# A nanobody against a GIY-YIG domain protein

A tryptophan on a helix, near a glutamate-rich strand, is the most distinctive residue of this site. The target was a GIY-YIG domain-containing protein from Hyphomicrobiales, possibly just one domain of it, and the binder was a 113-residue nanobody. Every structure and binding effect described here was computed, and none was measured.

Target sequence: MSRNAQRALRDSYKQTPRKAGIYAIRCPGLNAAWIGTSKDLEKAQNRHWFTLKMGTHHLPALQTAWKNEGETAFEYEILETLDDDLSPLARENALKEKLAAWQVKLNAQIL

Starting nanobody: DVQLVESGGGLVQPGGSLRLSCAASESLFRLVTMAWYRQGPGEQRELVAVIRVKGRTTYADSVKGRFTISRDNAKNMVYLLMSNLRPEDTAVYYCNRLDGRPWGQGTQVTVSS

Numbering runs sequentially along each chain, without an antibody scheme. Each step was compared with the parent sequence, meaning the best design up to that point.

In the starting model, the binder's CDR1 lay along target Tyr76 and Ile78, with a backbone hydrogen bond to the latter. CDR2 faced target Glu75 and Glu77, and CDR3 reached Leu79, Glu80 and Lys105.

## CDR1 and the strand around Ile78

Step 1 introduced p.Ser27Met/p.Arg30Lys/p.Arg52Val/p.Asp99Phe, and the binder was predicted to bind far more loosely. The old Arg30, Arg52 and Asp99 had formed salt bridges with target Glu42, Glu77 and Lys105, respectively. Two of those charges were removed, but no reliable pose emerged and no single swap could be blamed.

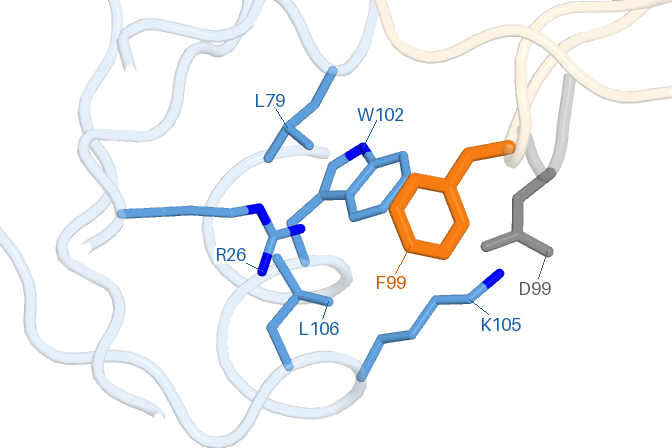
The p.Asp99Phe swap laid onto the earlier pose near target Trp102 and Lys105, with the old side chain gray, the new one orange and target residues blue. These views use one predicted model apiece and draw its polar contacts as dashes; a bond that most other predictions lack is treated as absent in the text.

In step 2, p.Val32Trp gave a tighter predicted grip than the parent sequence. Valine had only grazed target Ile78, whereas the broad indole lay against Ile78, Leu79, Glu80 and Thr81, probably burying more of the strand. Binder Glu26 gained a salt bridge to target Lys19, while binder Arg97 lost its hydrogen bond to the Leu79 backbone. Trp32 was carried forward.

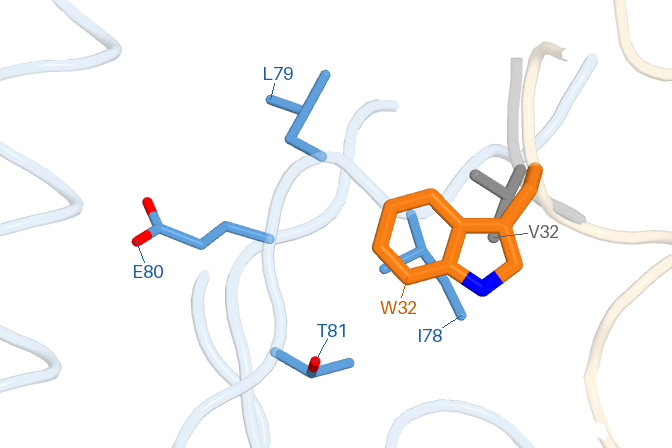
The p.Val32Trp swap beside target Ile78, Leu79, Glu80 and Thr81.

Introducing p.Leu31Val in step 3 sharply decreased predicted affinity. Leucine had rested on target Tyr76 and Ile78 while its backbone bonded to Ile78. The variant could not be placed with confidence, so the explanation is an inference: valine, shorter and branched next to the backbone, may not fill the same space.

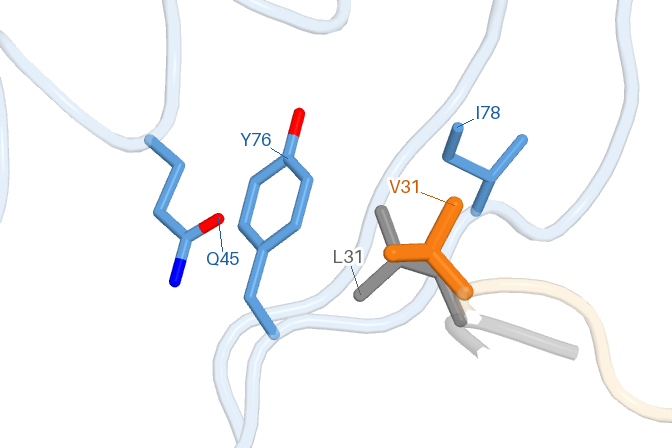
The p.Leu31Val swap near target Gln45, Tyr76 and Ile78.

## CDR2 and the glutamates

Step 4 made p.Trp32Leu/p.Arg52Gly/p.Val53Thr/p.Lys54Arg, and the computed outcome was a steep decline. The swaps removed the indole and the charge facing target Glu77. They also altered binder Val53, which had touched Glu75 and Glu77, and Lys54, which had bonded to the backbone of target Thr72 and Phe74. No dependable pose showed which change mattered.

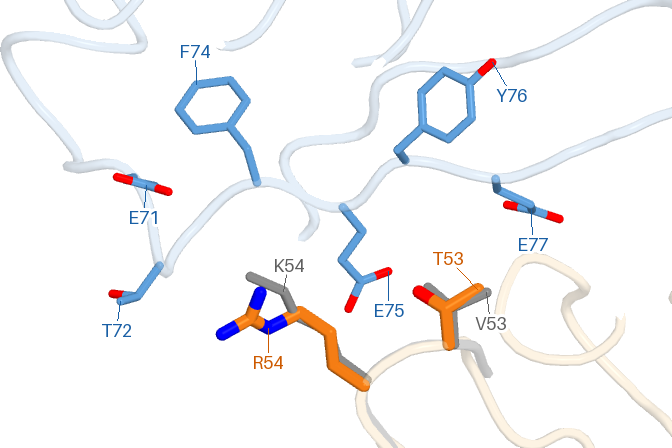
The p.Lys54Arg and p.Val53Thr swaps near target Thr72, Phe74, Glu75 and Glu77.

The verdict on p.Arg52Phe, step 5, was reduced predicted binding. Arginine had paired with target Glu77, though it sat close to the like-charged target Arg26. Phenylalanine merely brushed Glu75 and Glu77, apparently too little to repay the lost salt bridge in this setting.

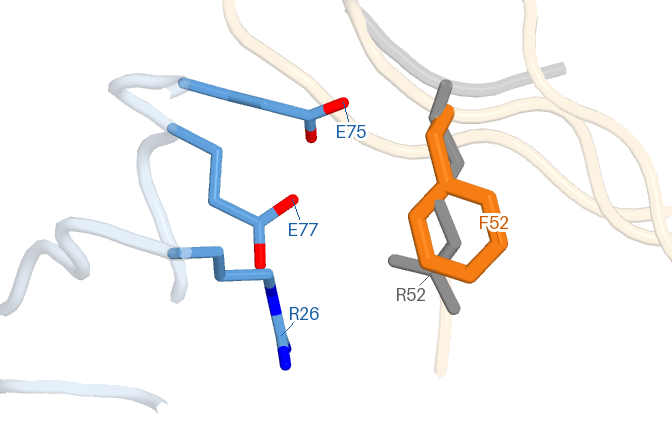
The p.Arg52Phe swap among target Arg26, Glu75 and Glu77.

With p.Thr33Ala/p.Lys54Arg in step 6, the binder was expected to bind much more loosely. Thr33's hydrogen bond to target Glu77 disappeared, as did Lys54's bonds to the target backbone, and neither replacement held a steady contact. The pose shifted, also separating binder Glu26 from target Lys19 and binder Val53 from Glu75. Losing both polar anchors together may have let the nanobody slide.

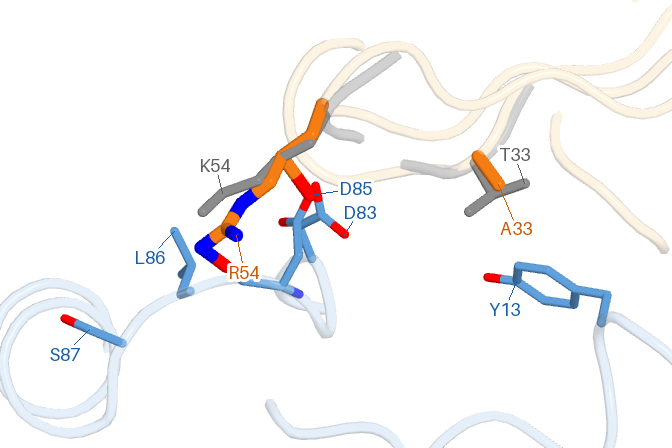
The p.Lys54Arg and p.Thr33Ala swaps, with the old binder laid onto the new pose, near target Tyr13, Asp83 and Asp85.

## Contacts flanking the strand

Step 7, p.Leu31Phe/p.Arg56Tyr, left the modelled grip far weaker. Phe31 kept leucine's contacts and also reached target Glu42. Tyr56, however, retained neither arginine's salt bridge to target Glu75 nor its contact with target Pro28. Binder Arg52 picked up Glu75, but the Glu26 salt bridge and Lys54's bond to target Thr72 were lost. The contacts pointed toward position 56, although neither swap was tested alone.

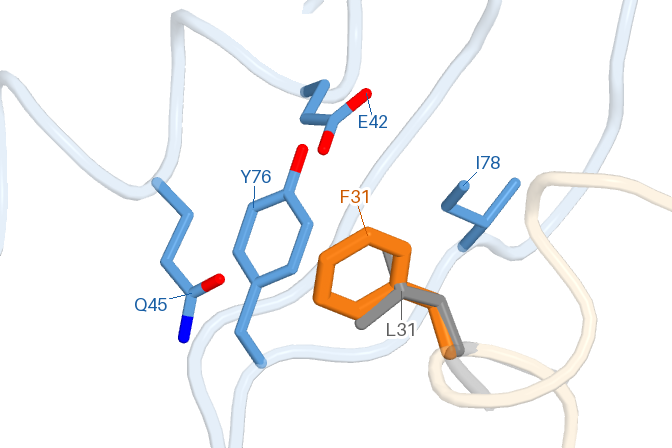
The p.Leu31Phe swap near target Glu42, Tyr76 and Ile78.

Introducing p.Leu31Thr/p.Arg52Thr/p.Lys54Leu/p.Arg56Thr in step 8 greatly lowered predicted affinity, and no credible pose remained. The leucine on target Tyr76 and Ile78 was gone, along with all three positive charges of CDR2, a plausible handicap opposite Glu75 and Glu77.

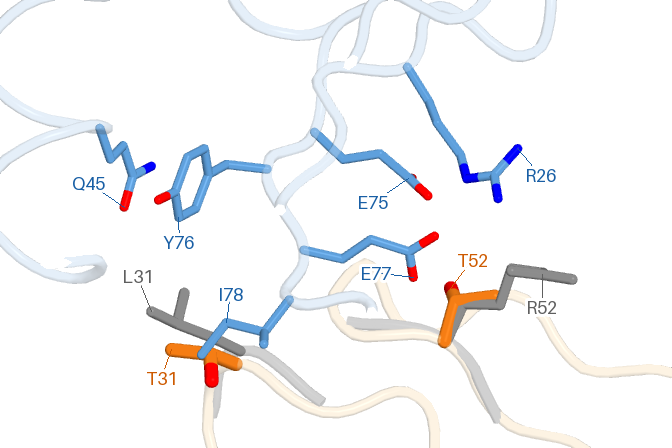
The p.Leu31Thr and p.Arg52Thr swaps laid onto the earlier pose near target Glu75, Tyr76, Glu77 and Ile78.

Step 9 made p.Leu28Asn, and predicted binding declined sharply. Leucine had nestled against target Lys19, Glu42 and Ile78, while asparagine kept only Ile78. The salt bridges from binder Glu26 to Lys19 and binder Arg30 to Glu42 also vanished. Lysine and glutamate have nonpolar stems, and leucine probably steadied the loop by resting on them.

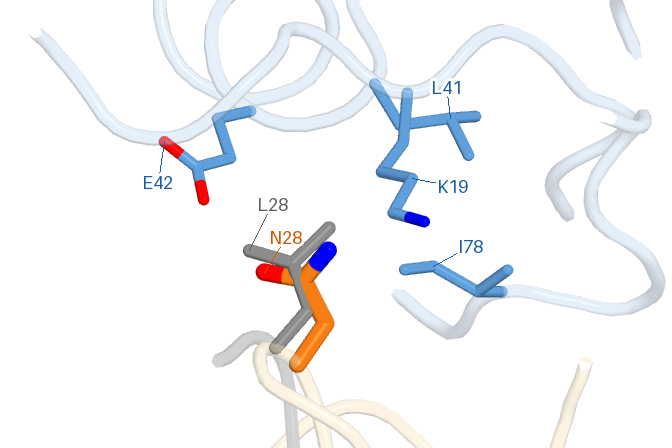
The p.Leu28Asn swap near target Lys19, Leu41, Glu42 and Ile78.

## The Tyr76 backbone and the Trp102 helix

The verdict on step 10, p.Thr33Ala/p.Val53Thr/p.Lys54Arg/p.Asp99Leu, was improved predicted binding. Thr53 added a hydrogen bond to the target Tyr76 backbone, which valine's side chain could not make, and stayed against Glu77. Leu99 exchanged the salt bridge with target Lys105 for nonpolar contact with Trp102. Ala33 only skimmed Glu77, Arg54 lay on Glu75 without lysine's backbone bonds, and the binder's Glu26 salt bridge was lost.

The swaps at 33 and 54 had fared badly in step 6, so Thr53, Leu99 or both apparently compensated. All four were carried forward.

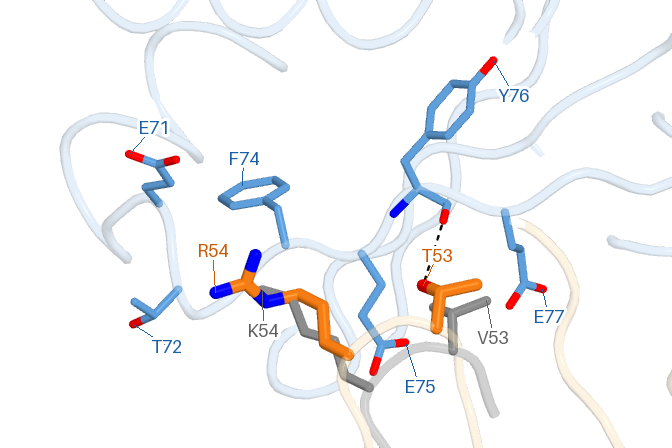
The p.Lys54Arg and p.Val53Thr swaps near target Glu75, Tyr76 and Glu77.

With p.Ser27Met/p.Leu99Asp in step 11, the binder was predicted to bind far more loosely and had no trustworthy pose. Ser27 had made no steady contact, while Leu99 had rested on target Trp102. Losing that contact could have hurt, but earlier parents had tolerated Asp99, and Met27 had also featured in step 1. The cause stayed unresolved.

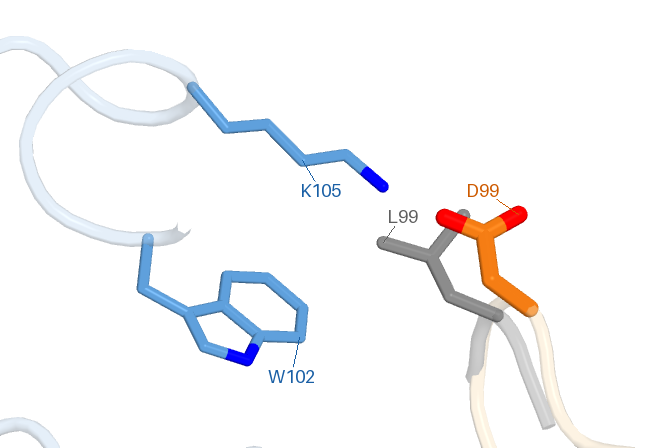
The p.Leu99Asp swap laid onto the earlier pose beside target Trp102 and Lys105.

## The patch around Lys19 and Glu42

After p.Ser27Thr/p.Arg30Tyr in step 12, the modelled grip was about as tight as that of the parent sequence. Tyr30 replaced arginine's salt bridge to target Glu42 with a hydrogen bond and close contact, seemingly an even trade. Thr27 made only glancing contact with target Lys19. Neither swap was kept.

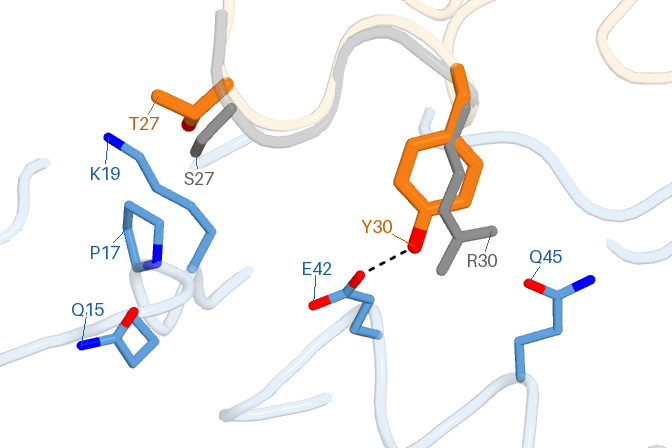
The p.Arg30Tyr and p.Ser27Thr swaps near target Lys19 and Glu42.

Introducing p.Leu28Phe/p.Arg54Ser in step 13 greatly decreased predicted affinity. Phe28 kept leucine's partners and added target Thr16, while Ser54 stayed against target Glu75 and gained a hydrogen bond to it. These contacts did not explain the loss, though a crowded ring or the missing positive charge might have contributed.

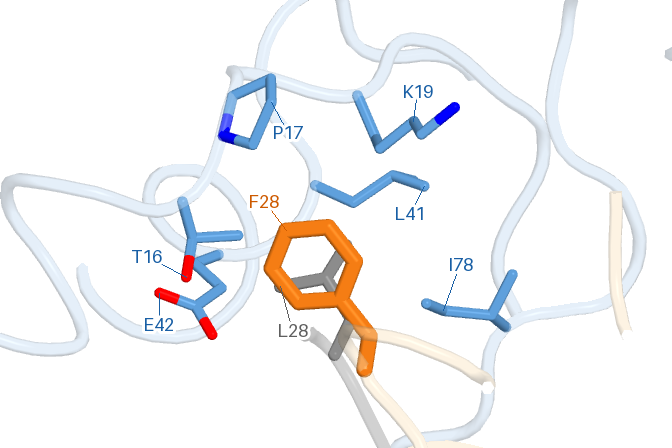
The p.Leu28Phe swap near target Thr16, Lys19, Glu42 and Ile78.

Step 14 made p.Ser27Thr/p.Leu28Ala/p.Arg30Tyr/p.Leu31Phe, and the computed result was a large decline with no reliable pose. The swaps at 27 and 30 had been neutral together, so suspicion fell on replacing the two leucines that met target Ile78. Alanine in particular offered little surface to cover it.

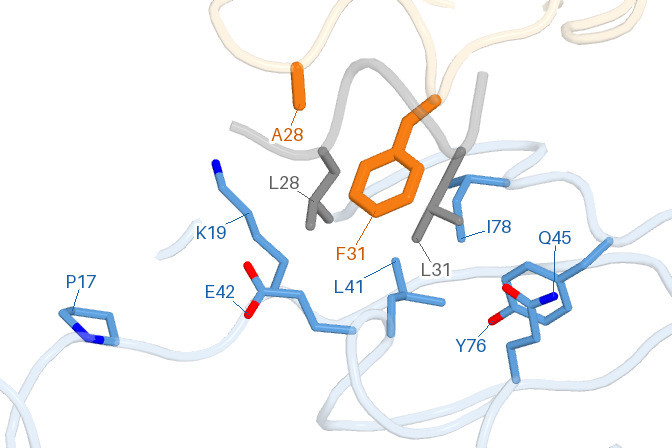
The p.Leu31Phe and p.Leu28Ala swaps near target Lys19, Glu42, Tyr76 and Ile78.

## The surface at Arg26 and Glu75

The verdict on p.Arg52Phe/p.Leu98Tyr, step 15, was improved predicted binding. Phe52 gave up the salt bridge to target Glu77, but removed the like-charge pairing with target Arg26 and settled against Arg26 and Glu75. Aromatic faces generally suit arginine's flat, charged end. Tyr98 lightly touched Arg26, where leucine had made no steady contact.

Phe52 alone had been unfavorable in step 5, so its value seemed to depend on Tyr98, the step 10 swaps or both. The pair was carried forward.

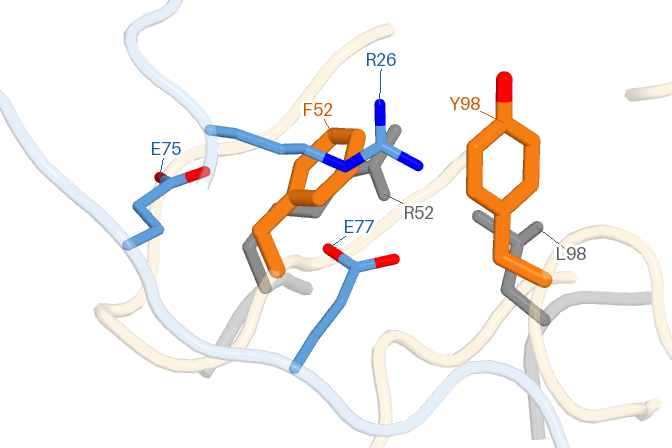
The p.Arg52Phe and p.Leu98Tyr swaps near target Arg26, Glu75 and Glu77.

With p.Phe52Ser in step 16, the binder was expected to bind more loosely. Serine formed a hydrogen bond to target Glu75, and binder Arg54 gained one to the target Phe74 backbone. These apparently did not make up for losing the ring against Arg26 and Glu75.

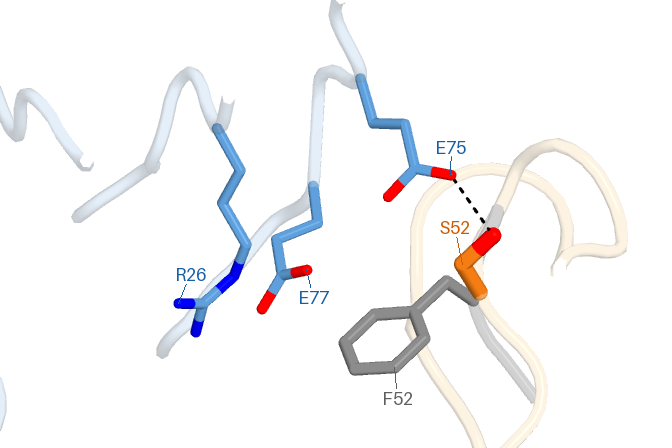
The p.Phe52Ser swap among target Arg26, Glu75 and Glu77.

Step 17, p.Arg54Ser/p.Arg56Gly, left the predicted grip much weaker. Ser54 again bonded to target Glu75, but glycine lost Arg56's salt bridge to that residue and its contact with target Pro28. Stripping two positive charges from beside a glutamate was a likely cause, though their shares could not be separated.

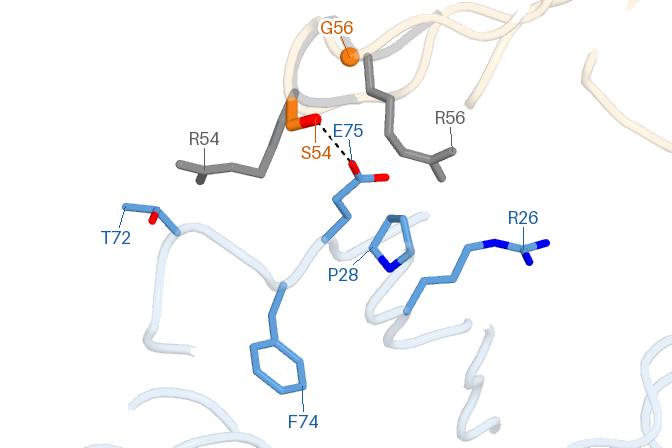
The p.Arg54Ser and p.Arg56Gly swaps near target Pro28 and Glu75.

## The strand from Tyr76 to Thr81

Introducing p.Leu31Asp/p.Trp32Asp/p.Ala33Val/p.Tyr98Ser in step 18 sharply decreased predicted affinity and left the pose uncertain. Ala33 and Tyr98 had made only light contacts, whereas Leu31 and Trp32 had covered target Ile78 and its neighbors. Two aspartates probably suited neither that nonpolar surface nor the nearby Glu77 and Glu80.

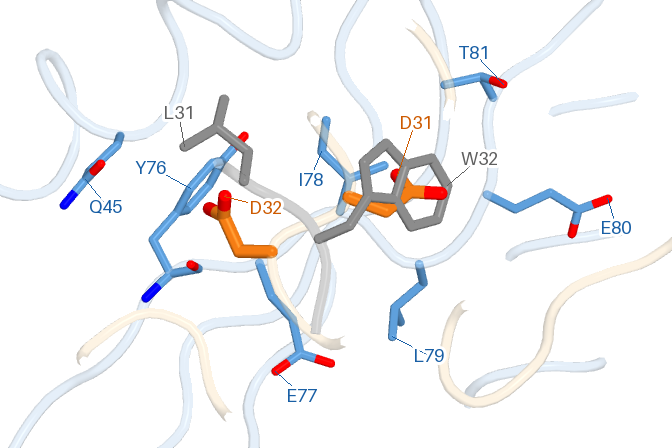
The p.Leu31Asp and p.Trp32Asp swaps laid onto the earlier pose along target Tyr76 to Thr81.

Step 19 made p.Leu31Thr, and predicted binding fell steeply, without a dependable pose. Like valine, threonine is short and branches next to the backbone, and it adds a hydroxyl. Both results suggested that target Tyr76 and Ile78 called for leucine's longer nonpolar reach.

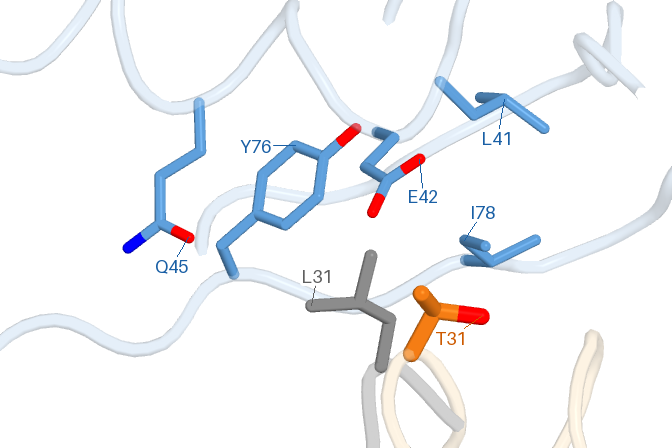
The p.Leu31Thr swap laid onto the earlier pose near target Gln45, Tyr76 and Ile78.

## The assembled interface

The best design came from step 15 and carried p.Val32Trp/p.Thr33Ala/p.Arg52Phe/p.Val53Thr/p.Lys54Arg/p.Leu98Tyr/p.Asp99Leu. It was predicted to bind far better than the starting nanobody, with a confidently modelled interface.

Final nanobody: DVQLVESGGGLVQPGGSLRLSCAASESLFRLWAMAWYRQGPGEQRELVAVIFTRGRTTYADSVKGRFTISRDNAKNMVYLLMSNLRPEDTAVYYCNRYLGRPWGQGTQVTVSS

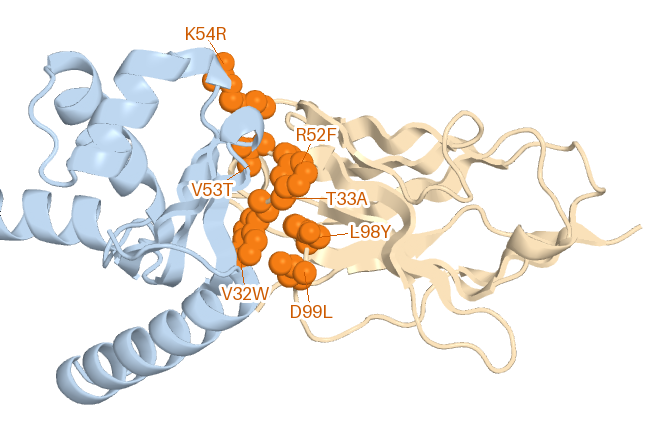
The final complex, with the target pale blue, the binder pale orange and the side chains that differ from the start as orange spheres.

The predictions favored nonpolar cover around target Ile78. Binder Leu28 supplied it toward Lys19 and Glu42, Leu31 toward Tyr76 while keeping its backbone bond to Ile78, and Trp32 along the strand to Thr81. Single swaps supported all three choices.

In CDR2, they favored an aromatic ring at 52 against target Arg26 and Glu75, though only with the later swaps present. A hydroxyl at 53 for the Tyr76 backbone, positive side chains at 54 and 56 beside Glu75, and leucine at 99 on Trp102 and Lys105 completed the interface. Support for those four came only from combined swaps.

The changes to avoid, by these predictions, were short or polar side chains at binder positions 28 and 31, acidic residues facing the strand, and loss of positive charge at 54 and 56. An extra hydrogen bond was no guarantee of better predicted binding when it cost a ring or a charge.